Engineer: The target is a DUF985 domain-containing protein from the Terrabacteria group, possibly just one domain of it.

Target sequence: MTRPTPDDLRRLWNLTRMPTETVDFLQTYIDPKQGPDGKPLCTATVALLDVDACSEMHALPTDEIWHFYLGDPIELLLLYPDGRDELVILGQDVLAGERVQTVVPAGTIMGARLRPGGDFGVYGNTMAPGFAISDFEPLDLADALRRWPHRRDLIVAMVPQGEE

Starting minibinder: HRLTRKEIKEELEELEAEFDDFVKEPDDDPKAQLMIIIVKTNIKQLKKMLDKRPVKLLRKVLEFVQKLFKDLVERREERKRKQ

The two are predicted to dock like this:
Amino acid sequence: MTRPTPDDLRRLWNLTRMPTETVDFLQTYIDPKQGPDGKPLCTATVALLDVDACSEMHALPTDEIWHFYLGDPIELLLLYPDGRDELVILGQDVLAGERVQTVVPAGTIMGARLRPGGDFGVYGNTMAPGFAISDFEPLDLADALRRWPHRRDLIVAMVPQGEE
Amino acid sequence: HRLTRKEIKEELEELEAEFDDFVKEPDDDPKAQLMIIIVKTNIKQLKKMLDKRPVKLLRKVLEFVQKLFKDLVERREERKRKQ
Repeated sequence: MTRPTPDDLRRLWNLTRMPTETVDFLQTYIDPKQGPDGKPLCTATVALLDVDACSEMHALPTDEIWHFYLGDPIELLLLYPDGRDELVILGQDVLAGERVQTVVPAGTIMGARLRPGGDFGVYGNTMAPGFAISDFEPLDLADALRRWPHRRDLIVAMVPQGEE
Repeated sequence: HRLTRKEIKEELEELEAEFDDFVKEPDDDPKAQLMIIIVKTNIKQLKKMLDKRPVKLLRKVLEFVQKLFKDLVERREERKRKQ
């Protein structure tokens, strides 16, 4: 059985371009129950990263669980509100320190790309309370480069094209 | 070709009206029930964004919601053809 291509997965799962990022994804669950702010109690997605895509740097006001599902490793950059940073490698090689799951705490600036050299990676996100596009907080690029200058190359690789 | 904020609002109102008519027909299919919740939620979110977010983003979100609803309509039509 041959390994699927990104286009195979786009067709198989009827993936749609995320309006806030350059990833293709599928919403697999939205809880019909809502909290007092009108957000779903829980949401889940499956997303595809290829060589041309990234999860563009942003923050959300709720915790986000990242699940690695298949493909090549993914670099997830976390810039914490307290000034720490972390580069998480999502993947299946757990003996090499790759993680199959990690939690991004609320307020953390995060971005992701396929680790260079790979063809594609598939991950999912689970959020409770659920994701709302209206909560999307884009990166303040100048502030991020000032606070984490040693992460400059990764930060720049994970910002929207055509924007400062 | 490029929709203004006013035109986006008008298209969203039309989409919501079509969606409201669509859901008047009961649907026992669990996957369709989930897709209905997905479309409804995203319409609500775009409405919250209309006066607050850049027009470039609003165009992308409108197109996204239109595709979600189109997929839902096509699923119902396909199921009816198989019955």

Analyst: Every structure and every verdict on binding here comes from computation, not measurement.

Engineer: The first candidate combines I37->F and L68->D. Binder I37, in helix 2, rests on the target's I30 and P32, while L68, in helix 3, grazes its Q27. What happens?

Analyst: The pair is predicted to be strongly deleterious, and no reliable pose emerges. The ring may fit poorly, or aspartate may disturb the binder's core, but the two effects can't be separated.

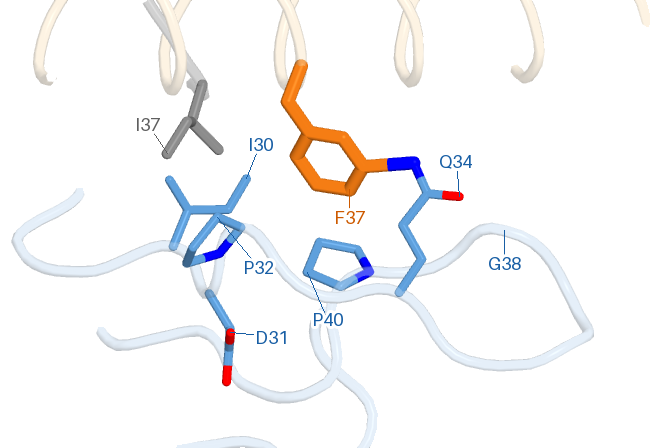
I37->F near target I30 and P32, with the old side chain gray, the new one orange and target residues blue. Dashes in these pictures mark polar contacts in a single prediction; the text follows the consensus of the predictions, so the two can differ.

Engineer: What about I37->N alone, at that same contact with target I30 and P32?

Analyst: That is predicted to be neutral, so the starting design remains the template. Asparagine keeps the P32 contact and hydrogen-bonds to the I30 backbone, which may offset the lost hydrophobic packing.

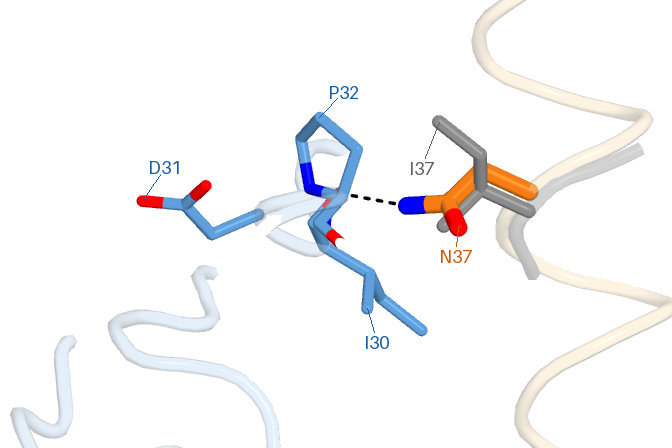
I37->N beside target I30, D31 and P32.

Engineer: Next come F64->E and K67->R in helix 3. F64 lies against target T16, P19, F25 and I133; K67 touches T16 and hydrogen-bonds to N14.

Analyst: Together they are predicted to be severely deleterious, leaving the binder's placement uncertain. A charge on that largely hydrophobic patch is the likelier cause, though arginine could contribute.

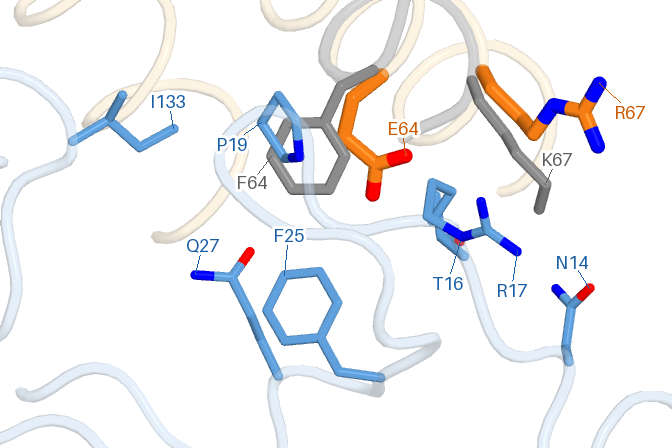
F64->E and K67->R laid onto the template's pose, near target N14, T16, P19, F25 and I133.

Engineer: And L34->I? This helix 2 leucine only brushes target T28, Y29 and I30.

Analyst: The swap is predicted to be neutral and isn't kept. Isoleucine just skims I30, so one marginal hydrophobic contact seems as good as another.

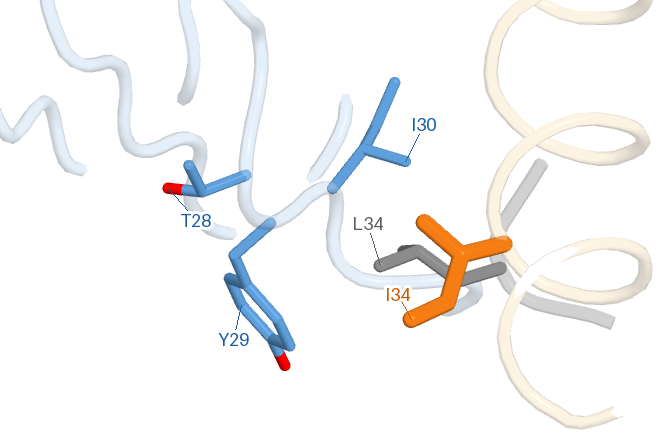
L34->I near target T28, Y29 and I30.

Engineer: How does F64->R fare alone, replacing the ring that covers target T16, P19, F25 and I133?

Analyst: It is predicted to be deleterious, with no dependable pose. Candidates with either charge here have now lost ground, suggesting that the patch prefers a nonpolar partner.

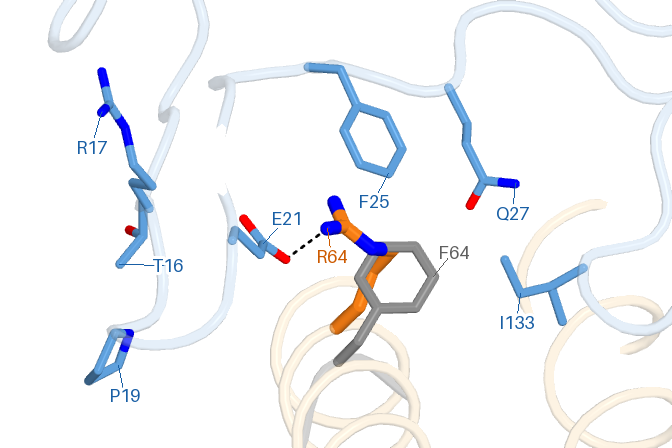
F64->R among target T16, P19, F25 and I133.

Engineer: Take N42->M with K48->Y, both in helix 2. N42 hydrogen-bonds to target Q27, and K48 to the backbone of target D37.

Analyst: This combination is predicted to be deleterious, and the modelled complex is too uncertain to read. Methionine can't reproduce the amide's hydrogen bonding, which may matter, but the tyrosine could be equally responsible.

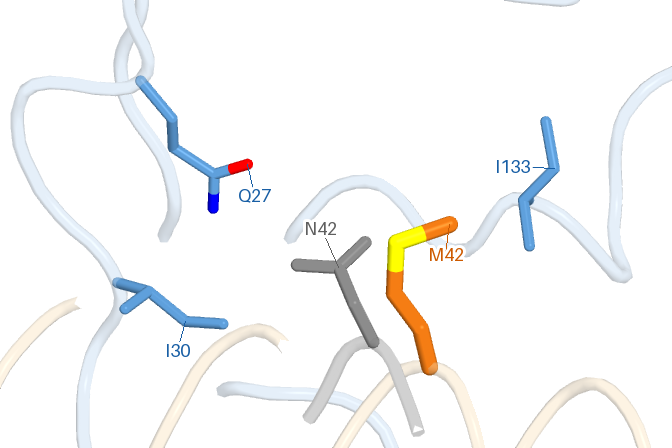
N42->M near target Q27, I30 and I133.

Engineer: What of R53->K? This loop arginine lightly touches target I133, S134, F136 and P138.

Analyst: A neutral result is predicted, and the template keeps arginine. Lysine leans on S134 and hydrogen-bonds to its backbone. Either long, positive side chain appears to serve.

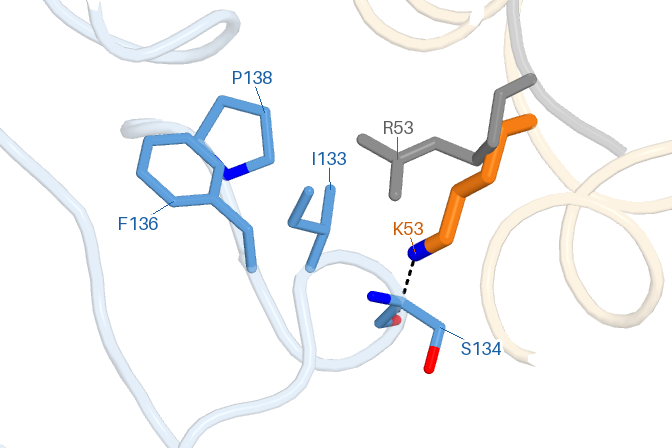
R53->K near target I133, S134, F136 and P138.

Engineer: Now Q45->E, where the helix 2 glutamine sits against target A132.

Analyst: It is predicted to be beneficial, and this candidate becomes the template. Glutamate contacts A132 and I133 and hydrogen-bonds to both the backbone and side chain of S134. Those residues lie at the start of a short target helix, where free backbone NH groups typically welcome a carboxylate. That probably explains the gain.

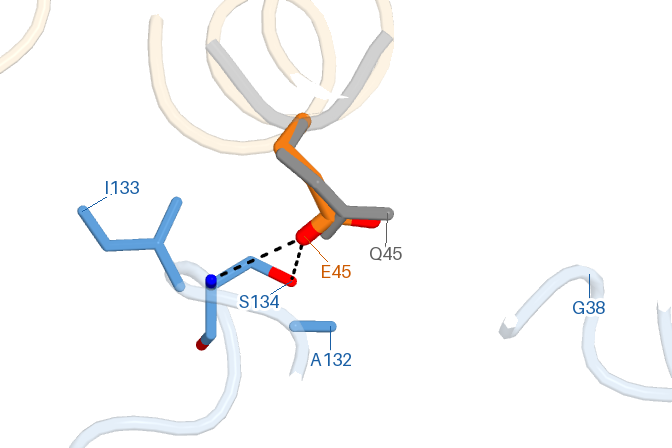
Q45->E beside target A132, I133 and S134.

Engineer: On that template, what does I37->W do to the contact with target I30 and P32?

Analyst: Tryptophan is predicted to be deleterious, so isoleucine stays. The ring keeps both contacts and reaches target Q34, but binder L34 loses its packing against target Y29. Bulk here may nudge the helix out of place, which would also fit the earlier phenylalanine candidate.

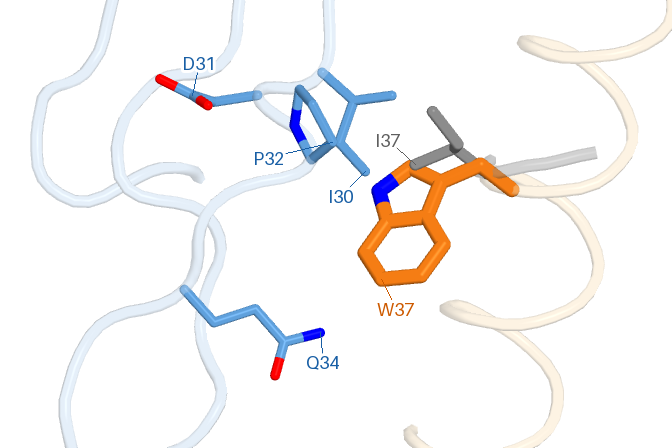
I37->W near target I30, P32 and Q34.

Engineer: And L72->A, at a helix 3 position without any consistent target contact?

Analyst: It is predicted to be neutral and isn't carried forward. Alanine makes no lasting contact either. Elsewhere, binder K67 gains a hydrogen bond to target T16 while binder V61 slips off target I133, with no apparent net effect.

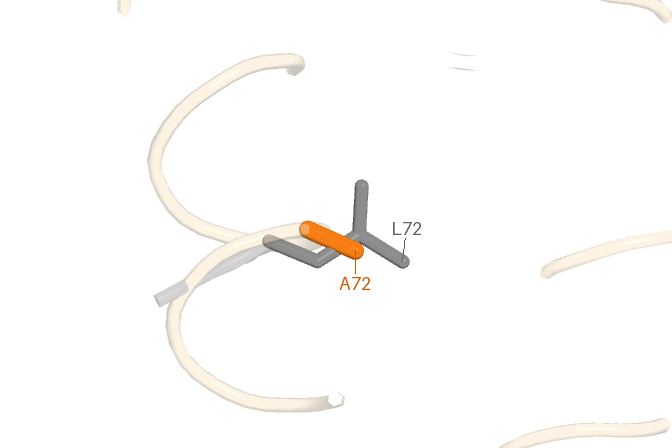
L72->A, with no target residue close enough to be drawn.

Engineer: Consider T41->W. In the template, this helix 2 threonine touches target I30.

Analyst: The mutation is predicted to be beneficial and joins E45 in the template. Tryptophan spreads across target I30, K39, P40 and A132 and hydrogen-bonds to the F131 backbone. Binder E45 adds a bond to the target I133 backbone, although binder V61 loses touch with that residue. The ring seems to fill space that threonine leaves empty, just one helical turn from where the same side chain is unfavorable.

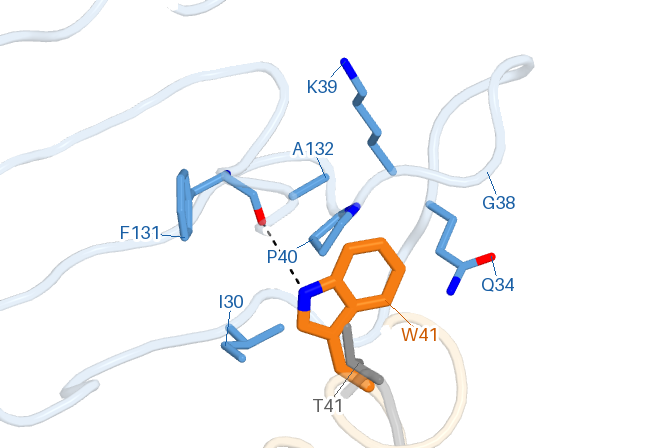
T41->W among target I30, K39, P40, F131 and A132.

Engineer: What about K44->R? The lysine, also in helix 2, hydrogen-bonds to the backbone of target G38.

Analyst: Although conservative, it is predicted to be deleterious, and lysine is retained. Arginine keeps that bond, packs against G38 and also bonds to target Q34. These contacts don't explain the decline.

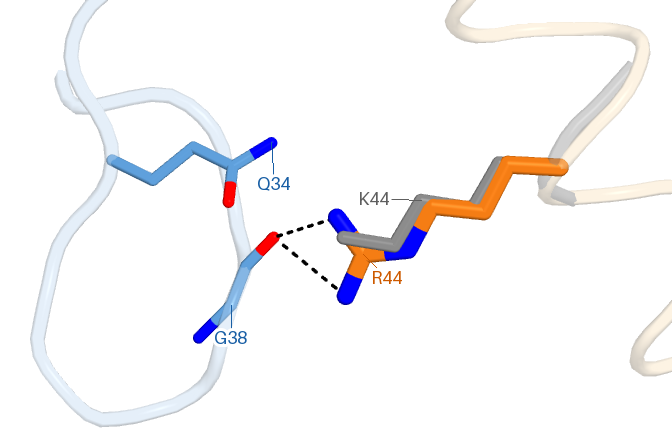
K44->R beside target Q34 and G38.

Engineer: Then E45->Y. The glutamate contacts target A132 and I133, and hydrogen-bonds to the I133 and S134 backbones and the S134 side chain.

Analyst: Tyrosine is predicted to be highly deleterious, giving no trustworthy pose, so it is dropped. A bulky, uncharged ring presumably can't reproduce the carboxylate's bonding, and may crowd the helix end.

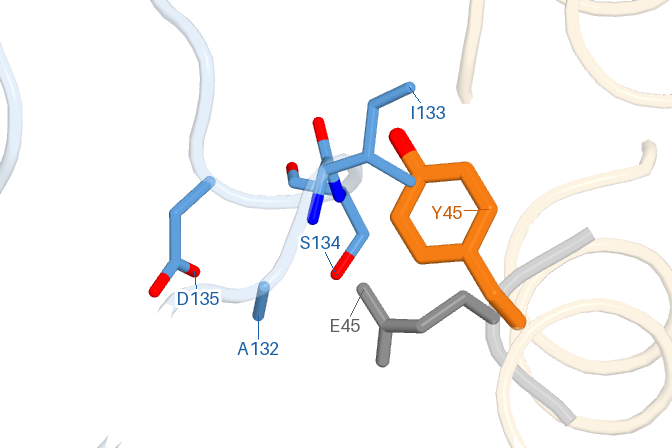
E45->Y laid onto the template's pose, near target A132, I133, S134 and D135.

Engineer: Suppose E45->D comes with K48->E. E45 makes those same bonds to target I133 and S134, and K48 now rests on S134.

Analyst: The pair is predicted to be beneficial, and both mutations enter the template. Aspartate preserves all of glutamate's contacts, while E48 only grazes S134. Binder V61 and F64 gain packing on target I133, though binder W41 loses its bond to target F131. The shorter acid may let helix 3 settle closer, but neither mutation can be credited alone.

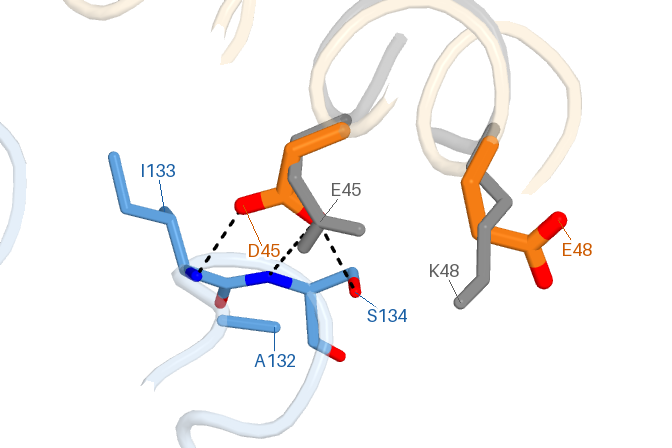
E45->D and K48->E near target A132, I133 and S134.

Engineer: How about D45->E with L57->M? D45 packs against target A132 and I133 and bonds to I133 and S134; L57, in helix 3, lies on target P19.

Analyst: That is predicted to be deleterious, so the template stands. Glutamate keeps the hydrogen bonds but stops packing on I133, and methionine leaves P19 and merely brushes target F136. The binder also loses contacts from W41 to target K39, K44 to target Q34, and V61 to target I133. This fits a preference for the shorter acid, but the methionine could also account for it.

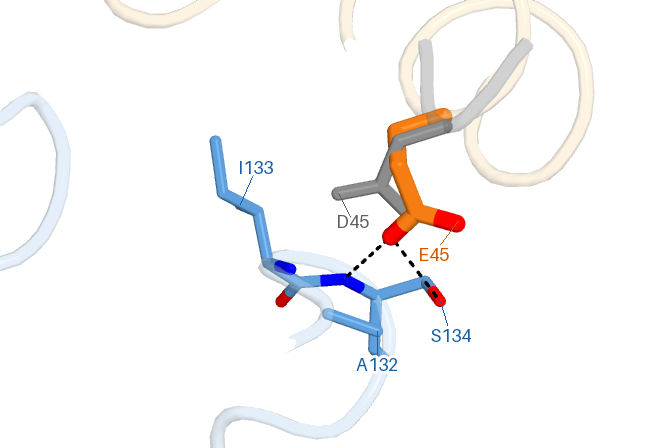
D45->E beside target A132, I133 and S134.

Engineer: Which design comes out best overall?

Analyst: The one carrying T41->W, Q45->D and K48->E. It is predicted to bind far better than the starting design, with a confidently modelled interface.

Final sequence: HRLTRKEIKEELEELEAEFDDFVKEPDDDPKAQLMIIIVKWNIKDLKEMLDKRPVKLLRKVLEFVQKLFKDLVERREERKRKQ

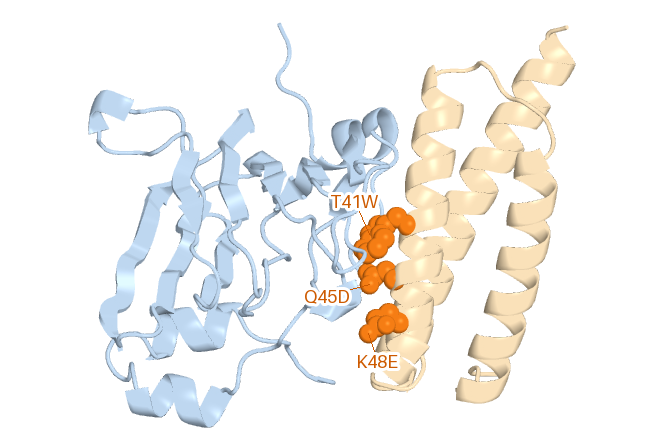
The final complex, with the target pale blue, the binder pale orange and side chains that differ from the start as orange spheres.

Engineer: So what does this target want from a binder?

Analyst: On binder helix 2, the predictions favor tryptophan at 41, covering target I30, K39, P40 and A132, and a carboxylate at 45, bonding to target I133 and S134. Aspartate paired with E48 does best. Binder I37 and I38 cover target I30, M49 meets I133 and S134, N42 bonds to Q27, and K44 bonds to Q34 and G38.

On helix 3, they favor a nonpolar face, with binder L57, V61 and F64 on target P19 and the latter two also on I133. Around it, binder K67 and D71 bond to target N14, while binder R53 and K56 form salt bridges with target E137 and E163, respectively. Several of these supporting positions are never varied alone, so their importance is less certain.

The predictions argue against charge at binder position 64, large rings at 37, tyrosine at 45 and arginine at 44. Bulk appears to pay only where there is room for it, and extra contacts alone don't ensure better predicted binding.